# Editing an antibody Fv against an Aeromonadaceae DUF1828 protein

The starting design is an antibody Fv that sits on a largely helical face of a DUF1828 domain-containing protein from Aeromonadaceae. All structures and binding outcomes here are computed, not measured.

Target: MLNRQCDYVLTGESPVHAHIVVNPTGWLEVEIAERGQCFVAELDKVFFRRGEQGMQLVCECAARQVSLSLESQDAFELYRMIDDARQELECLMCDL

Starting design: VH: EVQLQESGPSLVKPSQTLSLTCSVTGDSVLRYKWSWIRKFPGNKLEYMGYIRSTGSKGYHPSLKSRISITRDTSKNQYYLQLNSVTTEDTATYYCARLPDGYWGQGTSVTVSS VL: DIVLTQSPATLSVTPGDSVSLSCRASQSVLMVLHWYQQKSHESPRLLIKYASESMSGIPSRFSGSGSGTDFTLSINSVETEDFGMYFCQQTLQPPETFGGGTKLEIK

This is the structural model for those sequences.
Amino acid sequence: MLNRQCDYVLTGESPVHAHIVVNPTGWLEVEIAERGQCFVAELDKVFFRRGEQGMQLVCECAARQVSLSLESQDAFELYRMIDDARQELECLMCDL
Amino acid sequence: EVQLQESGPSLVKPSQTLSLTCSVTGDSVLRYKWSWIRKFPGNKLEYMGYIRSTGSKGYHPSLKSRISITRDTSKNQYYLQLNSVTTEDTATYYCARLPDGYWGQGTSVTVSS
Amino acid sequence: DIVLTQSPATLSVTPGDSVSLSCRASQSVLMVLHWYQQKSHESPRLLIKYASESMSGIPSRFSGSGSGTDFTLSINSVETEDFGMYFCQQTLQPPETFGGGTKLEIK
């Protein structure tokens, strides 16, 4: 089980960079340097939806939602990484 | 080999609760994602909801106020409960392990007076 | 909800014909679009995932293409066992939704 990392330029009014770690133990870790923003979300509490500025990854964190707007190619890549990580975790639980 | 089988009533009266059971053999309901899907007359499919290995649940928004999906690990079963049914809930109901593509045979449920 | 519109509703063909089935999404689903086959009195069978990735054991005559909002399932040289219903499904955005289906039938 290895963490997968990716860097994306977020779409929107001004482009900013997100560093994302998909942790196969069930977590998504996000850092946006230009905004001084860091957060974590459970892989089971993230989903994609279409937004005004492109495809959004929506992260339900505690009592709020954080949204990241991504270009289509990046959103698809991240979707697969998240889905693969969920399946890997579910298979690992079979082995425990 | 994983096998899923739906069971429950074939006829339910309006306003009652529809309760269905999916019996799983060949693997544990504590693992994977377990789903309920229904097919209406006219071949329209609707994804109703799921329960994940973590216990996390997701429901179709139009059903959220009246649907419940649960599991019982001692019986290796998971369940659908749909409250306050109407004739519009008449459908064939499937349990499934998705995205792996394992489906039950389906059970026909008619909601009628 | 993302609406998936499949066309045609019914496709009548002779074994040996090649056909294309269309699925259109009301908004982009990227490539997170899957194809199922359901024969009479059987459960649905996953053929293609992520628009174009064939599942293990699926005959090579089945192929998928497309991205965004327009998707196609192609069957080269239809065989008699291929007749039945075909559904597309998106899993990108909750709620997950299915298309209305295309019935492939013998002419």

Binder residues are marked HC (heavy chain) or LC (light chain), and unmarked residues are the target's. Numbering runs sequentially along each chain.

LC L30, LC M31, LC V32 and LC Y50 surround helical F76, while LC L92 lies between Y79 and the strand residues F48 and M55. LC E53 pairs with R80. HC R52 forms salt bridges with D44 and E90, and HC R31 and HC Y32 rest against C94, near the target's C-terminus.

## 1. HC 52, LC 93 and LC 94

The edits are R to P at HC position 52, Q to R at LC position 93 and P to R at LC position 94. With the start as the baseline, they sharply lower predicted affinity. No reliable pose emerges. Proline cannot supply the HC R52 salt bridges, and the new arginines may be repelled by R49 and R50, but these effects cannot be separated.

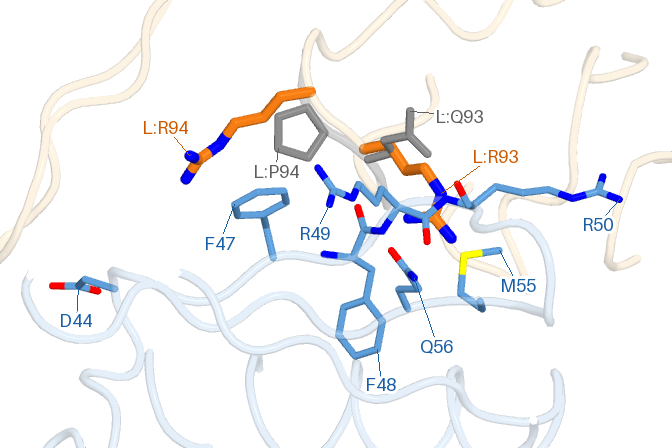
Q to R at LC 93 and P to R at LC 94, overlaid on the earlier pose near F47, F48, R49 and R50, with old side chains gray, new ones orange and target residues blue. Each close-up shows one of several predicted models, with close polar atoms joined by dashes; only those that persist from model to model count as bonds in the text.

## 2. HC 53, LC 50 and LC 92

This design changes S to N at HC position 53, Y to L at LC position 50 and L to H at LC position 92. Next to the running best, still the start, it is predicted to bind far worse. Its placement is uncertain. Leucine lacks the hydroxyl that LC Y50 offers D83, and histidine brings polarity to the hydrophobic F48, M55 and Y79 patch. Either could matter, as could the edit beside M93.

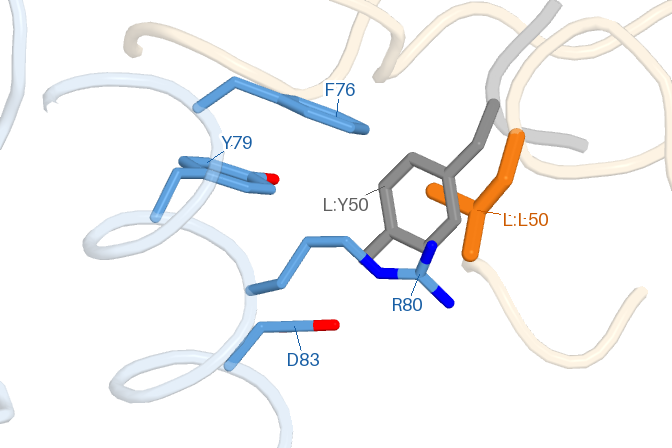
Y to L at LC 50, overlaid on the earlier pose with F76, Y79, R80 and D83.

## 3. HC 30 and HC 31

With L to A at HC position 30 and R to K at HC position 31, the modelled target is engaged about as well as by the running best. Neither residue at HC 30 makes lasting contact. HC K31 stays against C94 but loses arginine's hydrogen bond to its backbone. Neither edit is kept.

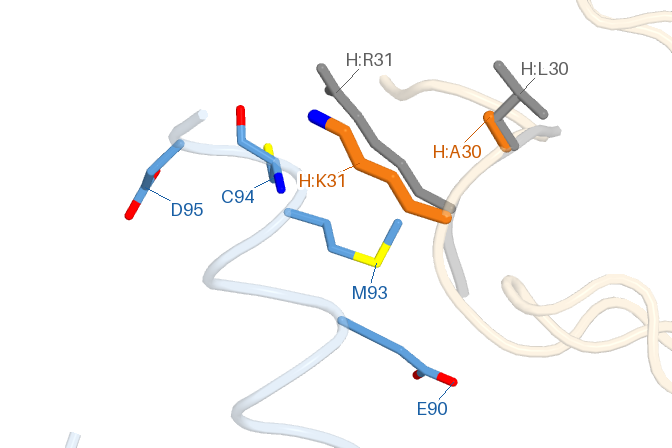
L to A at HC 30 and R to K at HC 31, with E90, M93, C94 and D95.

## 4. HC 31

Alone, R to K at HC position 31 makes for an essentially unchanged binder in the prediction. Again the contact with C94 survives without the hydrogen bond, suggesting that this bond contributes little. The start remains the running best.

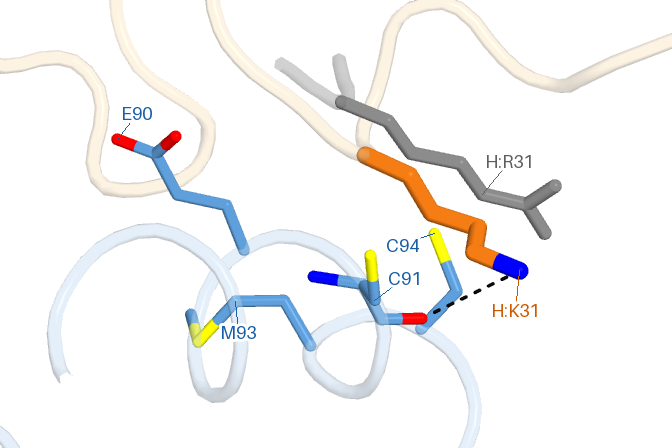
R to K at HC 31, with E90, C91, M93 and C94.

## 5. LC 50, LC 92 and LC 94

The LC edits are Y to H at position 50, L to I at position 92 and P to Y at position 94. Together they lower predicted affinity from the running best. LC H50 keeps F76 and Y79 but loses R80 and the D83 hydrogen bond, plausibly because it is shorter. LC I92 loses M55, LC Y94 finds no stable partner, and the LC T91 backbone bond to Y79 disappears.

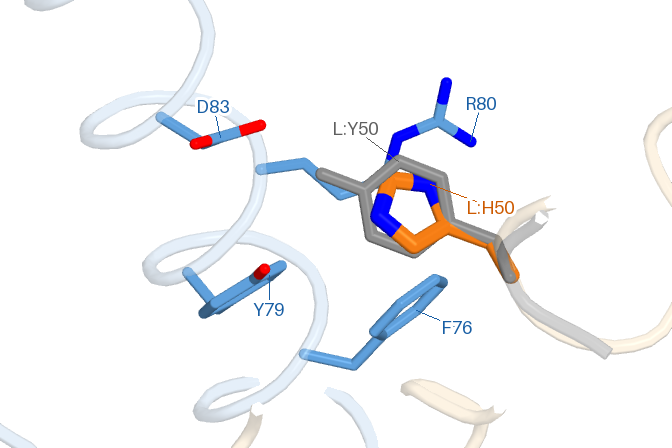
Y to H at LC 50, with F76, Y79, R80 and D83.

## 6. HC 32

The edit is Y to G at HC position 32. Next to the running best, this variant is predicted to bind better, and it takes over. The tyrosine lay against C94, whereas glycine only grazes E90. The contacts do not explain the gain, though removing the ring might let CDR-H1 settle closer to the helix.

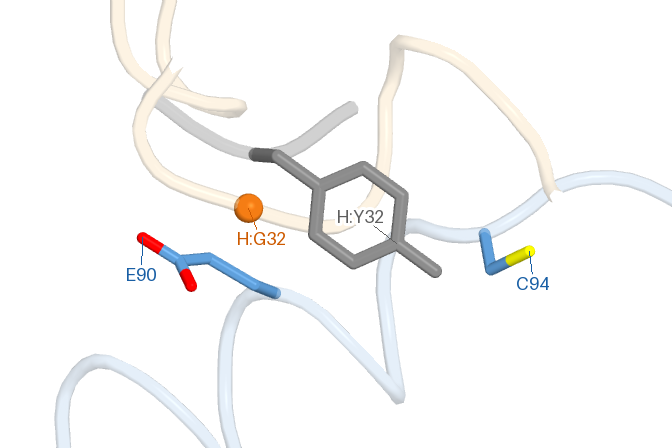
Y to G at HC 32, with E90 and C94.

## 7. HC 56

With S to Y at HC position 56, the target is expected to be engaged better than by the running best. Serine touched only D44, while tyrosine also reaches K45. A broad ring probably covers more of this target loop, including lysine's aliphatic stem. The edit is carried forward.

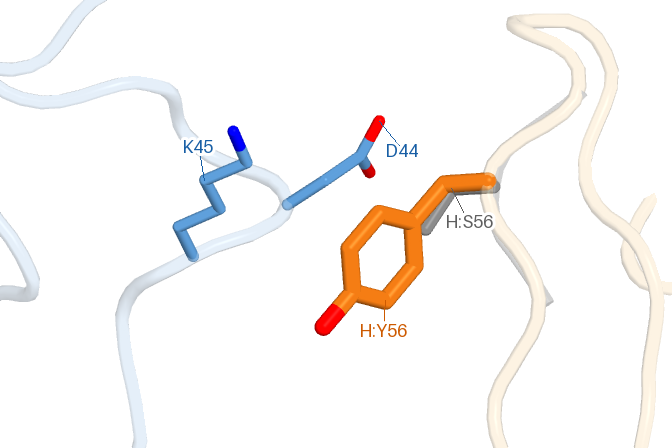
S to Y at HC 56, with D44 and K45.

## 8. HC 56 and LC 28

Y to R at HC position 56 plus S to T at LC position 28 makes for a worse predicted binder than the running best. HC R56 touches D44 and hydrogen-bonds to its backbone, but forms no salt bridge and loses K45, whose charge may repel it. LC 28 trades a faint M55 contact for R50, and LC P94 leaves F47. Neither edit can be blamed alone.

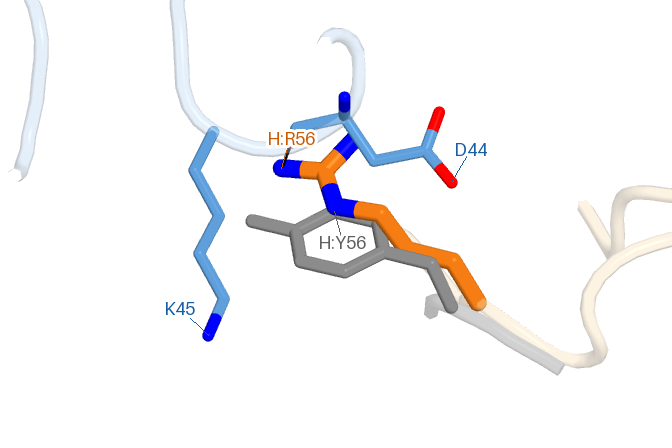
Y to R at HC 56, with D44 and K45.

## 9. HC 31, HC 99 and LC 91

This design combines R to K at HC position 31, P to R at HC position 99 and T to E at LC position 91. They raise predicted affinity over the running best, and all are kept.

Where proline had no steady contact, HC R99 lies against Q87 and takes over the E90 salt bridge from HC R52. The HC G32 backbone also bonds to E90, and HC T54 closes on D44. HC K31 stays on C94, while LC E91 retains the backbone hydrogen bond to Y79 but loses the side-chain one. The new reach from CDR-H3 is a plausible cause, though never tested alone.

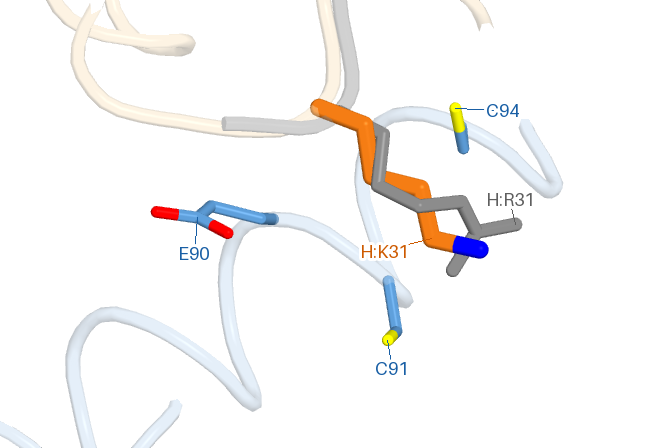
R to K at HC 31, with E90, C91 and C94.

## 10. LC 92

The edit is L to I at LC position 92. This variant is predicted to bind about as well as the running best and is not adopted. Isoleucine keeps F48, M55 and Y79, so either branched hydrophobe seems to suit this patch. That hints that the other edits drove the loss in design 5, although the background differs.

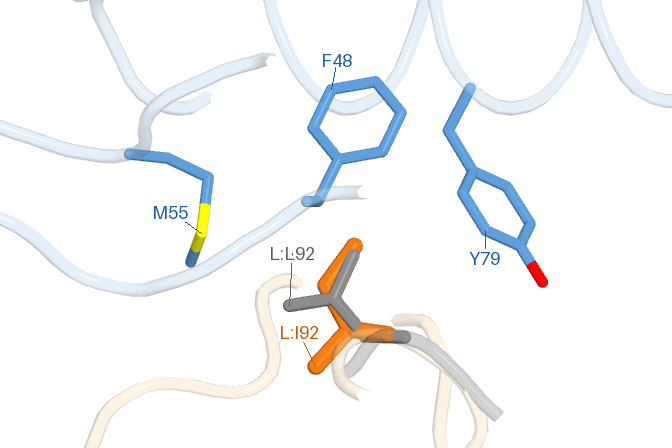
L to I at LC 92, with F48, M55 and Y79.

## 11. HC 28 and LC 94

With S to P at HC position 28 and P to D at LC position 94, the modelled target is engaged better than by the running best. Both edits are carried forward. HC P28 sits against C94, which serine only brushed, and HC L30 now meets M93 and C94. Proline may steady CDR-H1 on this hydrophobic helix end.

LC D94 gives up F47 and has no steady partner. Also lost are the HC R52 salt bridge to D44, the HC Y56 contact with K45 and the LC Q93 contact with R49. Credit cannot be divided between the edits.

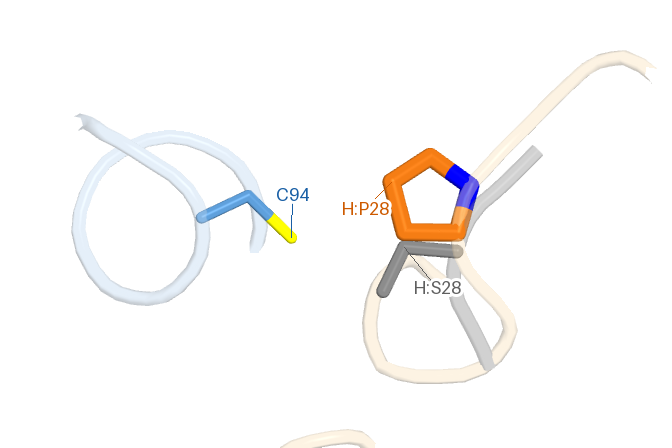
S to P at HC 28, with C94.

## 12. LC 92

L to P at LC position 92 makes for a worse predicted binder than the running best. Proline keeps Y79 but loses F48 and M55, probably for lack of reach. LC Y50 also slips off Y79, and the LC E91 bond to Y79 moves from backbone to side chain. Regained HC contacts with D44 and K45 evidently do not compensate.

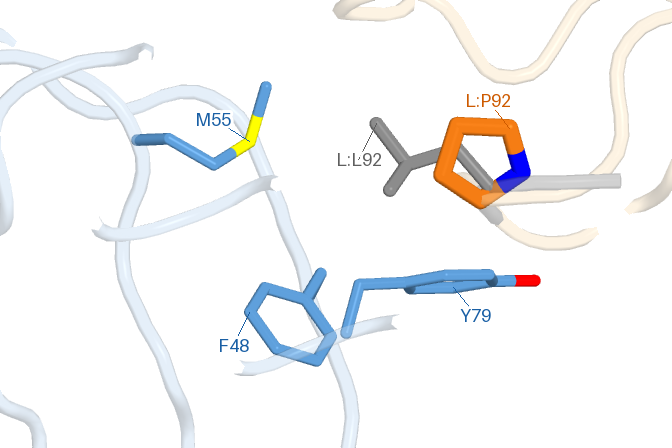
L to P at LC 92, with F48, M55 and Y79.

## 13. LC 30 and LC 53

The edits are L to S at LC position 30 and E to D at LC position 53. From the running best, they lower predicted affinity. Leucine filled the space among M55, S72, A75 and F76, whereas serine only skims S72 and F76. Aspartate keeps the charge but loses the R80 salt bridge. Both side chains appear too short, and contacts recovered with K45, R49 and Y79 do not rescue the design.

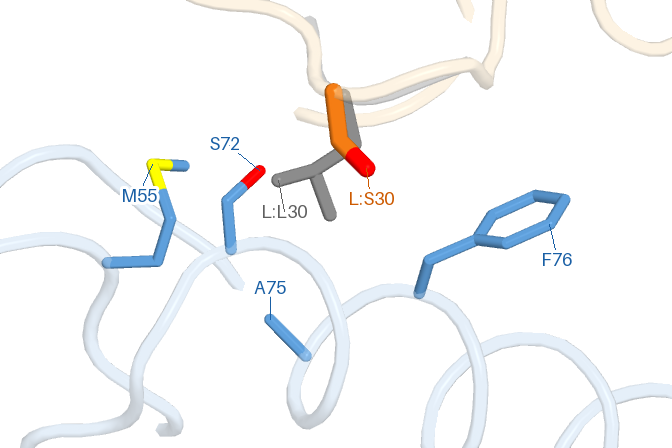
L to S at LC 30, with M55, S72, A75 and F76.

## 14. LC 30

The edit is L to I at LC position 30. Next to the running best, the variant is expected to bind about equally well, and leucine stays. Isoleucine loses M55 but holds S72, A75 and F76, suggesting that hydrophobic cover of the helix matters more here.

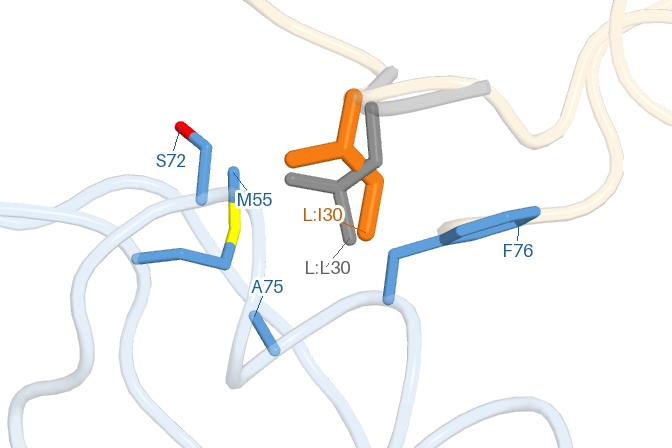
L to I at LC 30, with M55, S72, A75 and F76.

## 15. LC 30 and LC 50

With L to P at LC position 30 and Y to H at LC position 50, the target is predicted to be engaged worse than by the running best. LC P30 keeps M55 and S72 but leaves A75 and F76. LC H50 retains only F76, losing Y79, R80 and D83. LC L92 also loses Y79, and the LC E91 bond to it shifts to the side chain. Thinner cover of the target's aromatics is a likely cause.

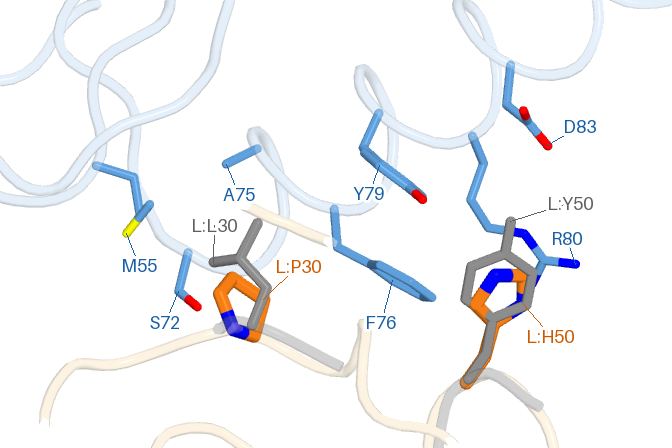
L to P at LC 30 and Y to H at LC 50, with M55, S72, A75, F76, Y79, R80 and D83.

## The final design

Design 11 is the overall best, predicted to bind far better than the start, with a confidently modelled interface. Its new residues are HC P28, HC K31, HC G32, HC Y56, HC R99, LC E91 and LC D94.

Final design: VH: EVQLQESGPSLVKPSQTLSLTCSVTGDPVLKGKWSWIRKFPGNKLEYMGYIRSTGYKGYHPSLKSRISITRDTSKNQYYLQLNSVTTEDTATYYCARLRDGYWGQGTSVTVSS VL: DIVLTQSPATLSVTPGDSVSLSCRASQSVLMVLHWYQQKSHESPRLLIKYASESMSGIPSRFSGSGSGTDFTLSINSVETEDFGMYFCQQELQDPETFGGGTKLEIK

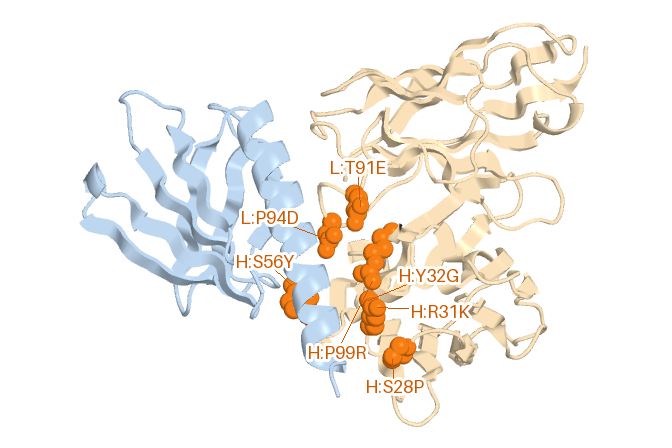
The whole final complex, with the target pale blue, the binder pale orange and side chains that differ from the start as orange spheres.

## What this target wants

The predictions favor hydrophobic cover of F76, Y79 and the neighboring strands, with leucine or isoleucine at LC 30 and LC 92, supported by LC M31 and LC V32. They favor tyrosine at LC 50, long enough to reach D83, and glutamate at LC 53 for R80.

On the HC, glycine at 32 and tyrosine at 56 each help alone in the models. Arginine at HC 99, facing E90, and proline at HC 28, against C94, are favored only as parts of combined edits. HC 31 accepts arginine or lysine.

The predictions argue against proline at LC 92 and, on evidence from combined edits, against serine or proline at LC 30, replacing LC Y50, or shortening LC E53. They also warrant caution over removing HC R52 while adding arginines near R49 and R50.